# Tuning a nanobody against UPF0102 protein F2799_07665

The target was UPF0102 protein F2799_07665 from an Actinomycetes bacterium.

Target sequence: MHRRAKLGQAGEDFALKHYETAGYSLVAQNARTRLGELDLIVTRPGVLVFVEVRTRRAGSSNPLESIDRRKALQVRRTAGQWLAANTTPSGISELRIDAVGITVDSSGHLASLECLEGAL

Starting nanobody, numbered sequentially along the chain: QVQLVESGGGLVRPGGSLRLSCAASGSLSSMYLVGWYRQAPGKQRELVARIAKDGSTKYADSVKGRFTISRDNAKNAVYLQMNSLKPEDTAVYYCNAIRVEPPLAMYWGQGTQVTVSS

The two are predicted to dock like this:
């Protein structure tokens, strides 16, 4: 719980900062549904984005290699459930699901960030 | 592309009823969610009611017991039955549909005006 939760949370924080720098605002983090949890939900005018975040230590495998077809389907279904349960922010005309791969160095700093927009 | 067209809006006295219809150029039965939002002047657009592909429904607290959403796949339409209408229900009502099969997509209608006034 301690070390894995800390690494995953650090990855989500780095991902959120990335979107905030790009002009997005946070809608929800670690949002729960009946079908699972969504790592991040962010928005900017016209667009609502669901973000799947995968975090690894630097030097290990590519974090995005762990997203297979089953996981992609789960993320889409979970996003659908969230949309069913929640009011969409005003003015949204586009929905997107992004995958963000984060690596963290031994000091806990961001080593790499790869964002695949609309990948899922 | 799916086009959504609302109908059934109008002027009604308090306590009256209206039935809104949402028709689509594509299959509504393939949509994960179909529903109704409304926007009153000066206010944010808010969810009124939604029906999922599995038939489950969700309603805003302000309309529970008064409004009923339903789907007729044979007619490729979704309806909102609005009973016991109040002046607070005055708004433009929009049909919305969401597809989760790739790609994830959202569709809006142009809206239909509902006015509840003496």
């Amino acid at each position: 719980m301690h070390r894995r939760a800390k690494l995953g949370q650090a990855g989500e924080d780095f991902a959120l900062k990335h979107y905030e720098t790009a002009g997005y605002s946070l809608v929800a983090q670690n949002a729960r549904t009946r079908l699972g949890e969504l790592d991040l939900i962010v928005t900017r005018p016209g667009v609502l984005v669901f973000v799947e975040v995968r975090t690894r230590r630097a030097g290990s495998s590519n974090p995005l290699e762990s997203i297979d077809r089953r996981k992609a389907l789960q993320v889409r279904r979970t996003a659908g459930q969230w949309l069913a349960a929640n009011t969409t922010p005003s003015g949204i005309s586009e929905l997107r699901i992004d995958a963000v791969g984060i690596t963290v160095d031994s000091s806990g700093h961001l080593a790499s960030l790869e964002c695949l927009e609309g990948a899922l | 592309q799916v086009q959504l067209v609302e109908s059934g809006g109008g002027l009604v006295r308090p306590g009256g009823s209206l039935r809104l219809s949402c028709a689509a150029s594509g299959s509504l039965s393939s949509m994960y969610l179909v529903g109704w939002y409304r926007q009153a002047p000066g206010k944010q657009r808010e969810l009124v009611a939604r029906i999922a592909k599995d038939g489950s429904t969700k309603y805003a607290d302000s309309v529970k017991g008064r409004f009923t959403i339903s789907r007729d796949n044979a007619k490729n339409a979704v309806y909102l039955q609005m009973n016991s209408l109040k002046p607070e229900d005055t708004a433009v009502y929009y049909c919305n549909a969401i597809r989760v099969e790739p790609p994830l997509a959202m569709y809006w209608g142009q809206g239909t005006q509902v006015t509840v006034s003496s």

Every structure and effect described here was computed from a model of the complex rather than measured.

## CDR1, CDR3 and the target helix

Round 1 applied p.Leu33Trp to CDR1 of the starting nanobody, the first template, and was predicted to impair binding severely. Leu33 had rested against Leu83 and Ala84 on a target helix, whereas the variant could not be placed reliably on the target. The large indole ring probably lacked room there, and the change was discarded.

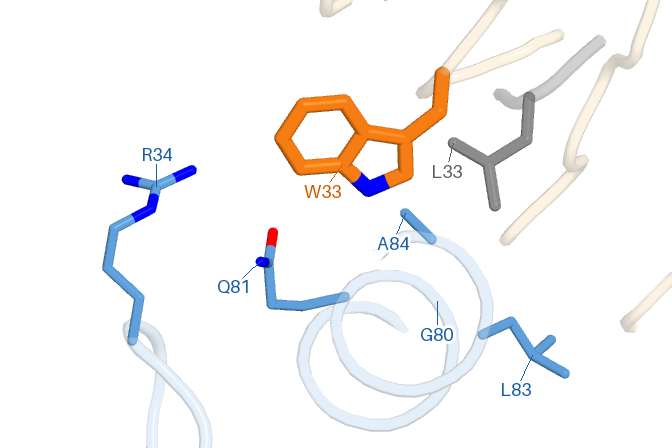
The p.Leu33Trp change, with the old side chain gray, the new one orange, and target Arg34, Gly80, Gln81, Leu83 and Ala84 blue. Only one of the repeated predictions is pictured each time, with dashes for its possible hydrogen bonds; the text counts only contacts that most of the models share.

With p.Val100Asp in round 2, the modelled interface deteriorated sharply. Val100, in CDR3, had only grazed target Arg76 and Gly80, yet aspartate left no dependable binding orientation. Despite the nearby arginine, a charge held so close to the helix may have been costly to remove from water. Valine stayed.

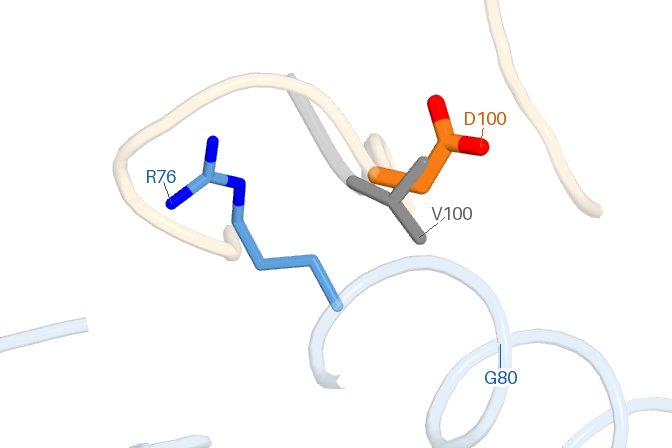
The p.Val100Asp change beside target Arg76 and Gly80.

Round 3 tested p.Tyr32Gly, which left predicted binding essentially unchanged. The CDR1 tyrosine had lain against target Gly80, and glycine made no lasting contact. The ring therefore seemed dispensable in this design, but removing it brought no advantage, so the template was retained.

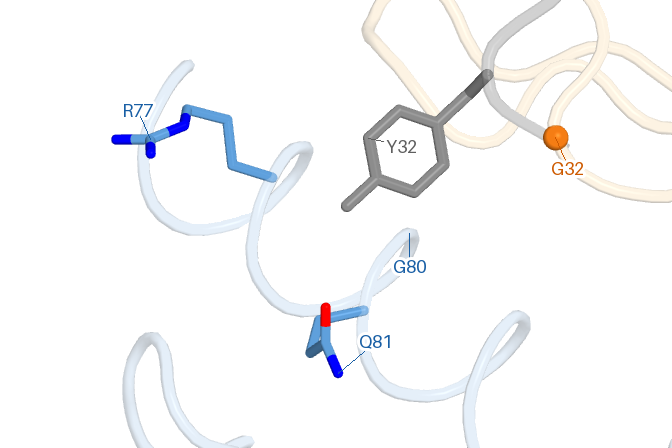
The p.Tyr32Gly change with target Arg77, Gly80 and Gln81.

In round 4, p.Ala105Phe was predicted to impair binding greatly. Ala105 of CDR3 had brushed target Leu95, and with phenylalanine the model found no convincing complex. So faint a contact did not explain the loss, although the ring might have disturbed the shape of the loop. Alanine was kept.

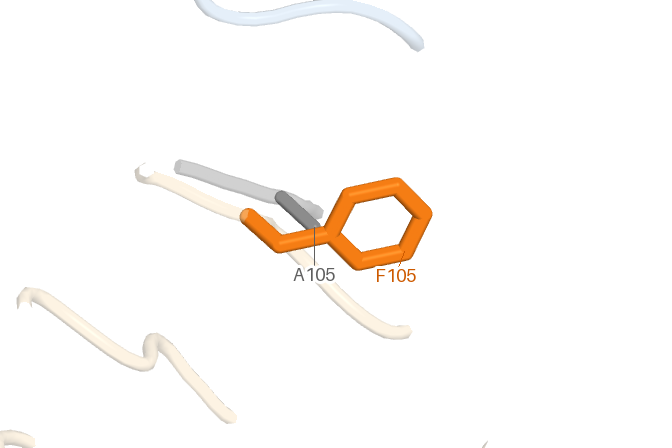
The p.Ala105Phe change, with no target residue near enough to be drawn.

Round 5 combined p.Tyr32Gly/p.Leu33Phe, and the modelled interface deteriorated drastically. The original pair had covered target Gly80, Leu83 and Ala84, but the variant had no reliable placement and was dropped. Because glycine at binder position 32 had been tolerated alone, suspicion fell on the phenylalanine.

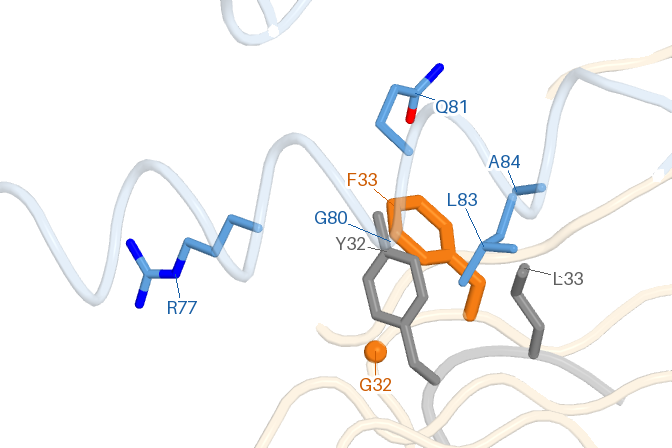
The p.Tyr32Gly/p.Leu33Phe changes facing target Arg77, Gly80, Gln81, Leu83 and Ala84.

## The helix end and the adjoining target loop

Round 6 introduced p.Lys58Leu/p.Pro102Ile and was predicted to improve binding. In CDR2, Lys58 had scarcely reached target Ala84 and Ala85, whereas leucine settled against Ala85, Asn86 and Thr87, where the helix runs into a loop. In CDR3, Pro102 had pressed against target Arg76, which isoleucine only skimmed.

Elsewhere, framework Gln44 gained contact with target Gly91, framework Arg45 formed a hydrogen bond with that glycine through both backbones, and binder Val100 gained a backbone hydrogen bond to target Arg76. An uncharged leucine plausibly suited the helix end better than lysine, but neither change was tested alone. Both were carried into the new template.

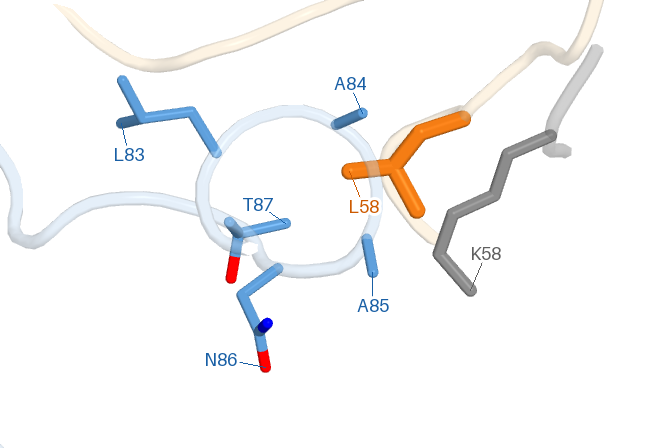
The p.Lys58Leu change beside target Leu83, Ala84, Ala85, Asn86 and Thr87.

After p.Leu58Phe/p.Met106Ile in round 7, the modelled interface was about as good as before. Phe58 gave up the leucine's contacts with target Ala85, Asn86 and Thr87. In CDR3, Ile106 kept the methionine's contacts with target Ser93, Glu94 and Leu95 and added Thr88 and Ile92.

Binder Tyr37 and Trp108 gained hydrogen bonds to the target backbone at Thr88 and Ile92, respectively, while both framework links to target Gly91 disappeared, as did the packing of binder Tyr32 against target Gln81. Gains and losses may have cancelled, and the template remained as it was.

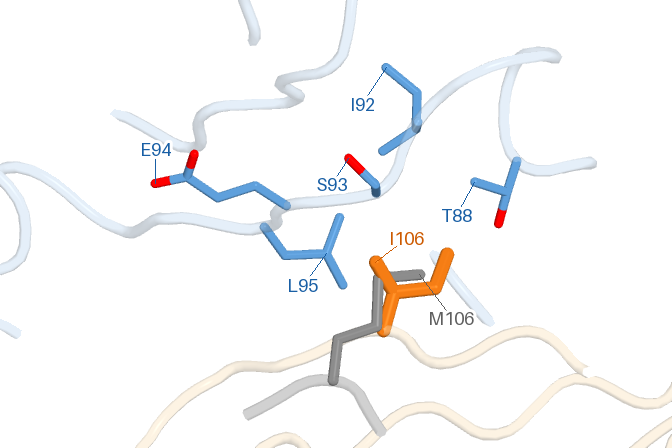
The p.Met106Ile change among target Thr88, Ile92, Ser93, Glu94 and Leu95.

## The helix face around target Gly80

Round 8 made p.Leu33Phe alone, which was predicted to impair binding severely. Leucine's fit against target Leu83 and Ala84 gave way to a complex that could not be modelled with confidence. Together with the tryptophan result, this suggested that the site had room for leucine but not for an aromatic ring. Leu33 was retained.

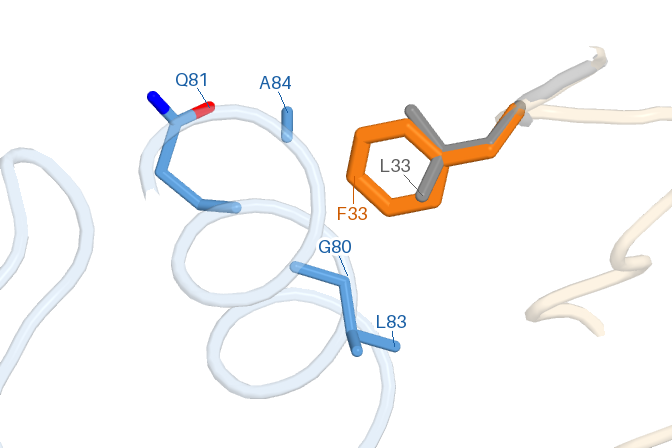
The p.Leu33Phe variant laid onto the template's pose, with target Gly80, Gln81, Leu83 and Ala84.

The modelled interface deteriorated greatly under p.Ala52Phe/p.Val100Glu in round 9. Ala52 of CDR2 had lightly touched target Ala84, and Val100 had made its backbone hydrogen bond to target Arg76. The variant found no trustworthy orientation and was set aside. Added bulk near the helix, added charge or both could have been responsible.

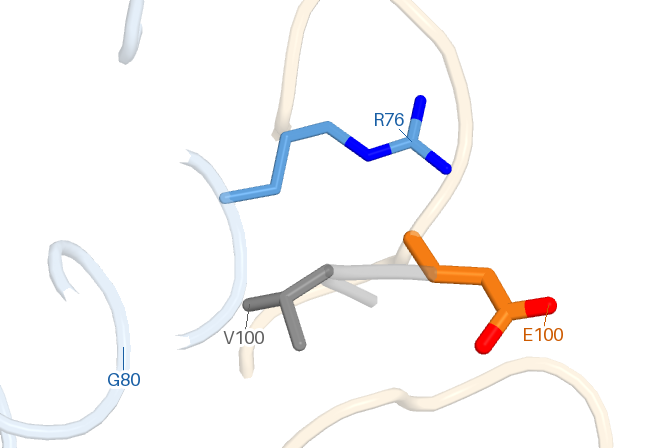
The p.Val100Glu change from this pair, near target Arg76 and Gly80.

In round 10, p.Val100Glu by itself was predicted to impair binding. The backbone hydrogen bond was lost, glutamate only grazed target Arg76 and Arg77, and binder Leu104 lost contact with target Arg96. No salt bridge formed, a reminder that opposite charges need suitable geometry as well as proximity. The loss was smaller than in round 9, implying that Phe52 had added to the damage there. The template kept valine.

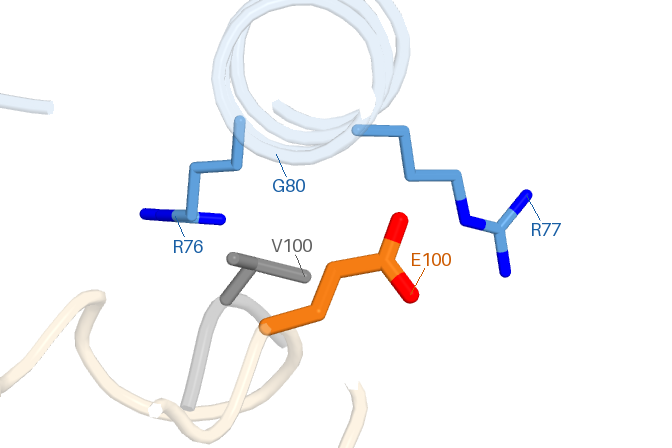
The p.Val100Glu change with target Arg76, Arg77 and Gly80.

## The target strands and the neighbouring helix

Round 11 placed p.Leu104Pro in CDR3, and the modelled interface deteriorated. Leucine had spanned Leu95, Arg96 and Ile97 on a target strand, of which proline reached only Ile97. Binder Met106 gained contact with target Ile92, but the framework links to target Gly91 vanished and binder Leu58 lost target Asn86. Proline's short reach and constrained backbone probably made it a poor cover for the strand, and it was not adopted.

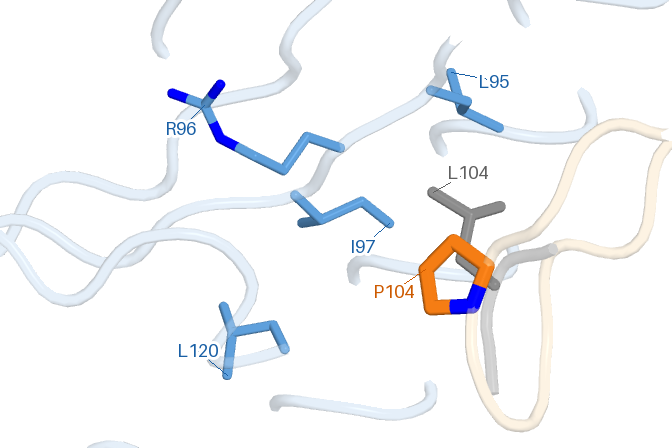
The p.Leu104Pro change beside target Leu95, Arg96, Ile97 and Leu120.

The pair in round 12, p.Tyr32Ser/p.Glu101Phe, was predicted to impair binding. In this template, Tyr32 lay against target Gly80 and Gln81 and hydrogen-bonded to the latter, whereas serine held no stable contact. Glu101 of CDR3 had made a backbone hydrogen bond to target Arg76 and a salt bridge with Arg77, while phenylalanine merely leaned on Arg77. Losing the charge pair was a plausible cause, though its effect could not be separated from that of losing the tyrosine. Neither change was kept.

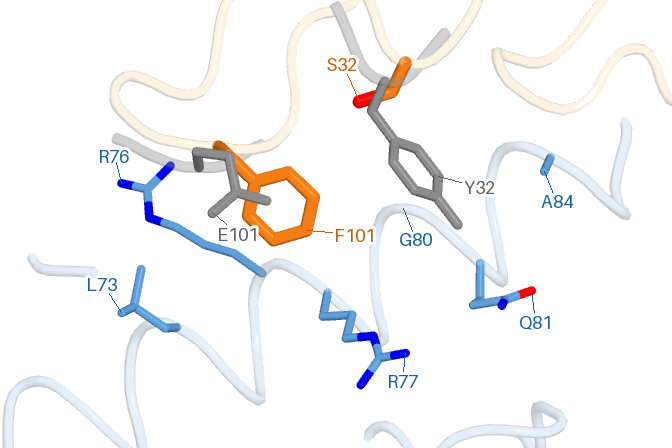
The p.Tyr32Ser/p.Glu101Phe changes with target Leu73, Arg76, Arg77, Gly80, Gln81 and Ala84.

Round 13 brought p.Arg50Leu/p.Leu104Glu, with which the modelled interface deteriorated severely. Arg50 of CDR2 had both touched target Leu83 and hydrogen-bonded to its backbone, and Leu104 had covered target Leu95 to Ile97. No credible complex remained, and the template stood. A leucine side chain cannot donate that hydrogen bond, and glutamate would bring charge to a largely nonpolar patch, so either change could have done harm.

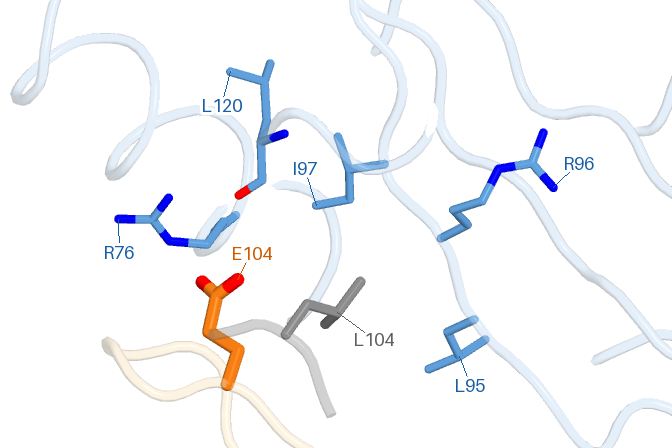
The p.Leu104Glu change, with the variant laid onto the template's pose beside target Arg76, Leu95, Arg96, Ile97 and Leu120.

In round 14, p.Leu104Phe was predicted to improve binding. Where leucine had lain along target Leu95, Arg96 and Ile97, phenylalanine kept Leu95 and Ile97 and reached target Phe50, Arg76 and Ala79. The ring appeared to fill a mostly hydrophobic space between strands and helix, outweighing the loss of the backbone hydrogen bond from binder Val100 to target Arg76. This variant became the template.

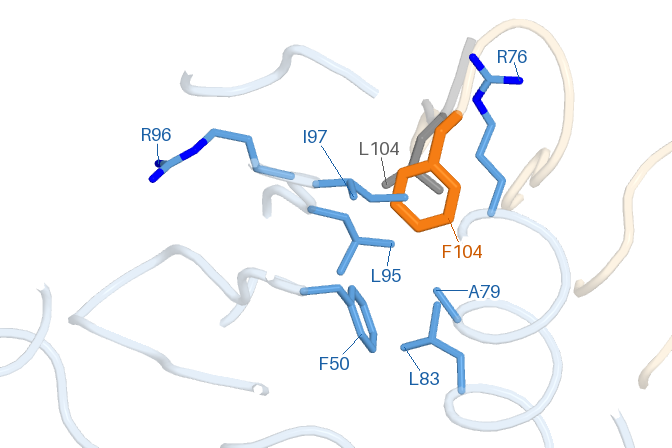
The p.Leu104Phe change among target Phe50, Arg76, Ala79, Leu83, Leu95, Arg96 and Ile97.

Round 15 tried p.Val100Asp/p.Met106Leu and was predicted to impair binding greatly. Val100 had rested on target Gly80 and Met106 on target Ser93 and Leu95, but the variant could not be positioned with any certainty and was rejected. Aspartate was the likelier cause, given round 2, although leucine at binder position 106 was never examined alone.

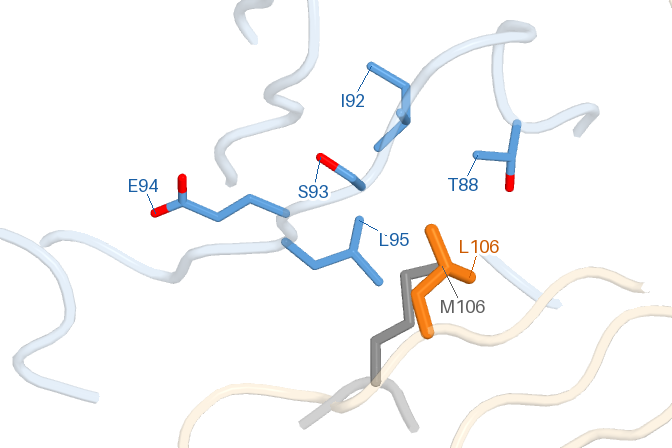
The p.Met106Leu change near target Thr88, Ile92, Ser93, Glu94 and Leu95.

With p.Pro103Gly in round 16, the modelled interface improved. The CDR3 proline had made no persistent contact, and glycine only brushed target Arg76, so the benefit seemed indirect. Binder Val100 regained its backbone hydrogen bond to target Arg76 and also nestled against it, and binder Arg50 gained packing against target Leu83, while binder Glu101 lost contact with target Leu73. A more flexible backbone may have let the loop settle against the helix. The change was kept.

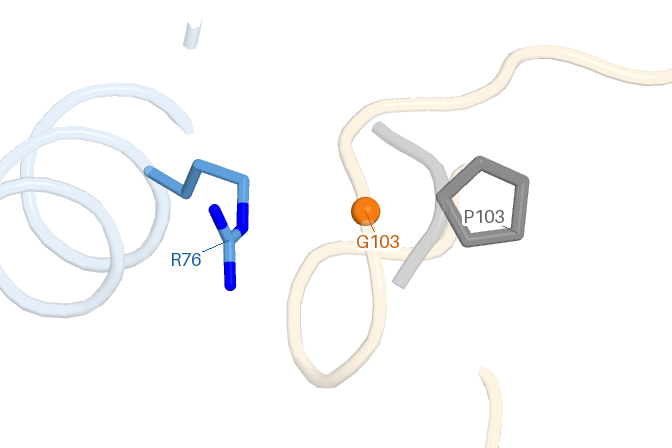
The p.Pro103Gly change beside target Arg76.

## The interface as a whole

The best design carried p.Lys58Leu/p.Pro102Ile/p.Pro103Gly/p.Leu104Phe. Its interface was modelled with confidence, and its predicted binding was far better than that of the starting nanobody.

Final sequence: QVQLVESGGGLVRPGGSLRLSCAASGSLSSMYLVGWYRQAPGKQRELVARIAKDGSTLYADSVKGRFTISRDNAKNAVYLQMNSLKPEDTAVYYCNAIRVEIGFAMYWGQGTQVTVSS

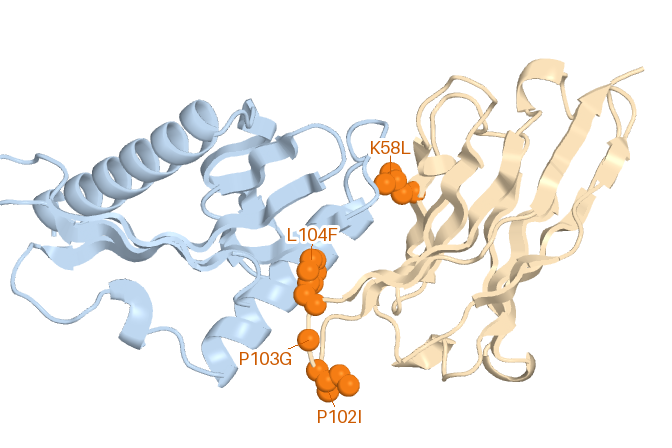
The final complex, with the target pale blue, the binder pale orange and the side chains that differ from the start as orange spheres.

Along the target helix, the predictions favored moderately sized nonpolar side chains: binder Leu33 against target Leu83 and Ala84, and binder Val100 against target Arg76 and Arg77. Polar contacts accompanied them, with binder Arg50 bonding to the backbone of target Leu83 and binder Tyr32 to target Gln81. Salt bridges joined binder Glu101 to target Arg77 and the untested binder Asp54 to target Arg34.

Between the helix and the strands, the predictions favored an aromatic ring at binder position 104, with a flexible glycine before it. Binder Ile98 and Met106 added nonpolar cover for target Leu95. Along the target loop, binder Leu58, adopted together with Ile102, met Asn86 and Thr87, while framework Gln44, Arg45, Leu47 and Trp108 extended the contact as far as target Ser93.

The predictions argued against aromatic rings at binder position 33, phenylalanine at 105 and probably at 52, acidic residues at 100, and proline at 104. Placing a charge at 104 and removing Arg50 or Glu101 also looked unfavorable, although each was tested only alongside another change. Of the positions given an aromatic ring, only 104, where the target appeared to offer a hydrophobic space, showed a predicted gain in binding.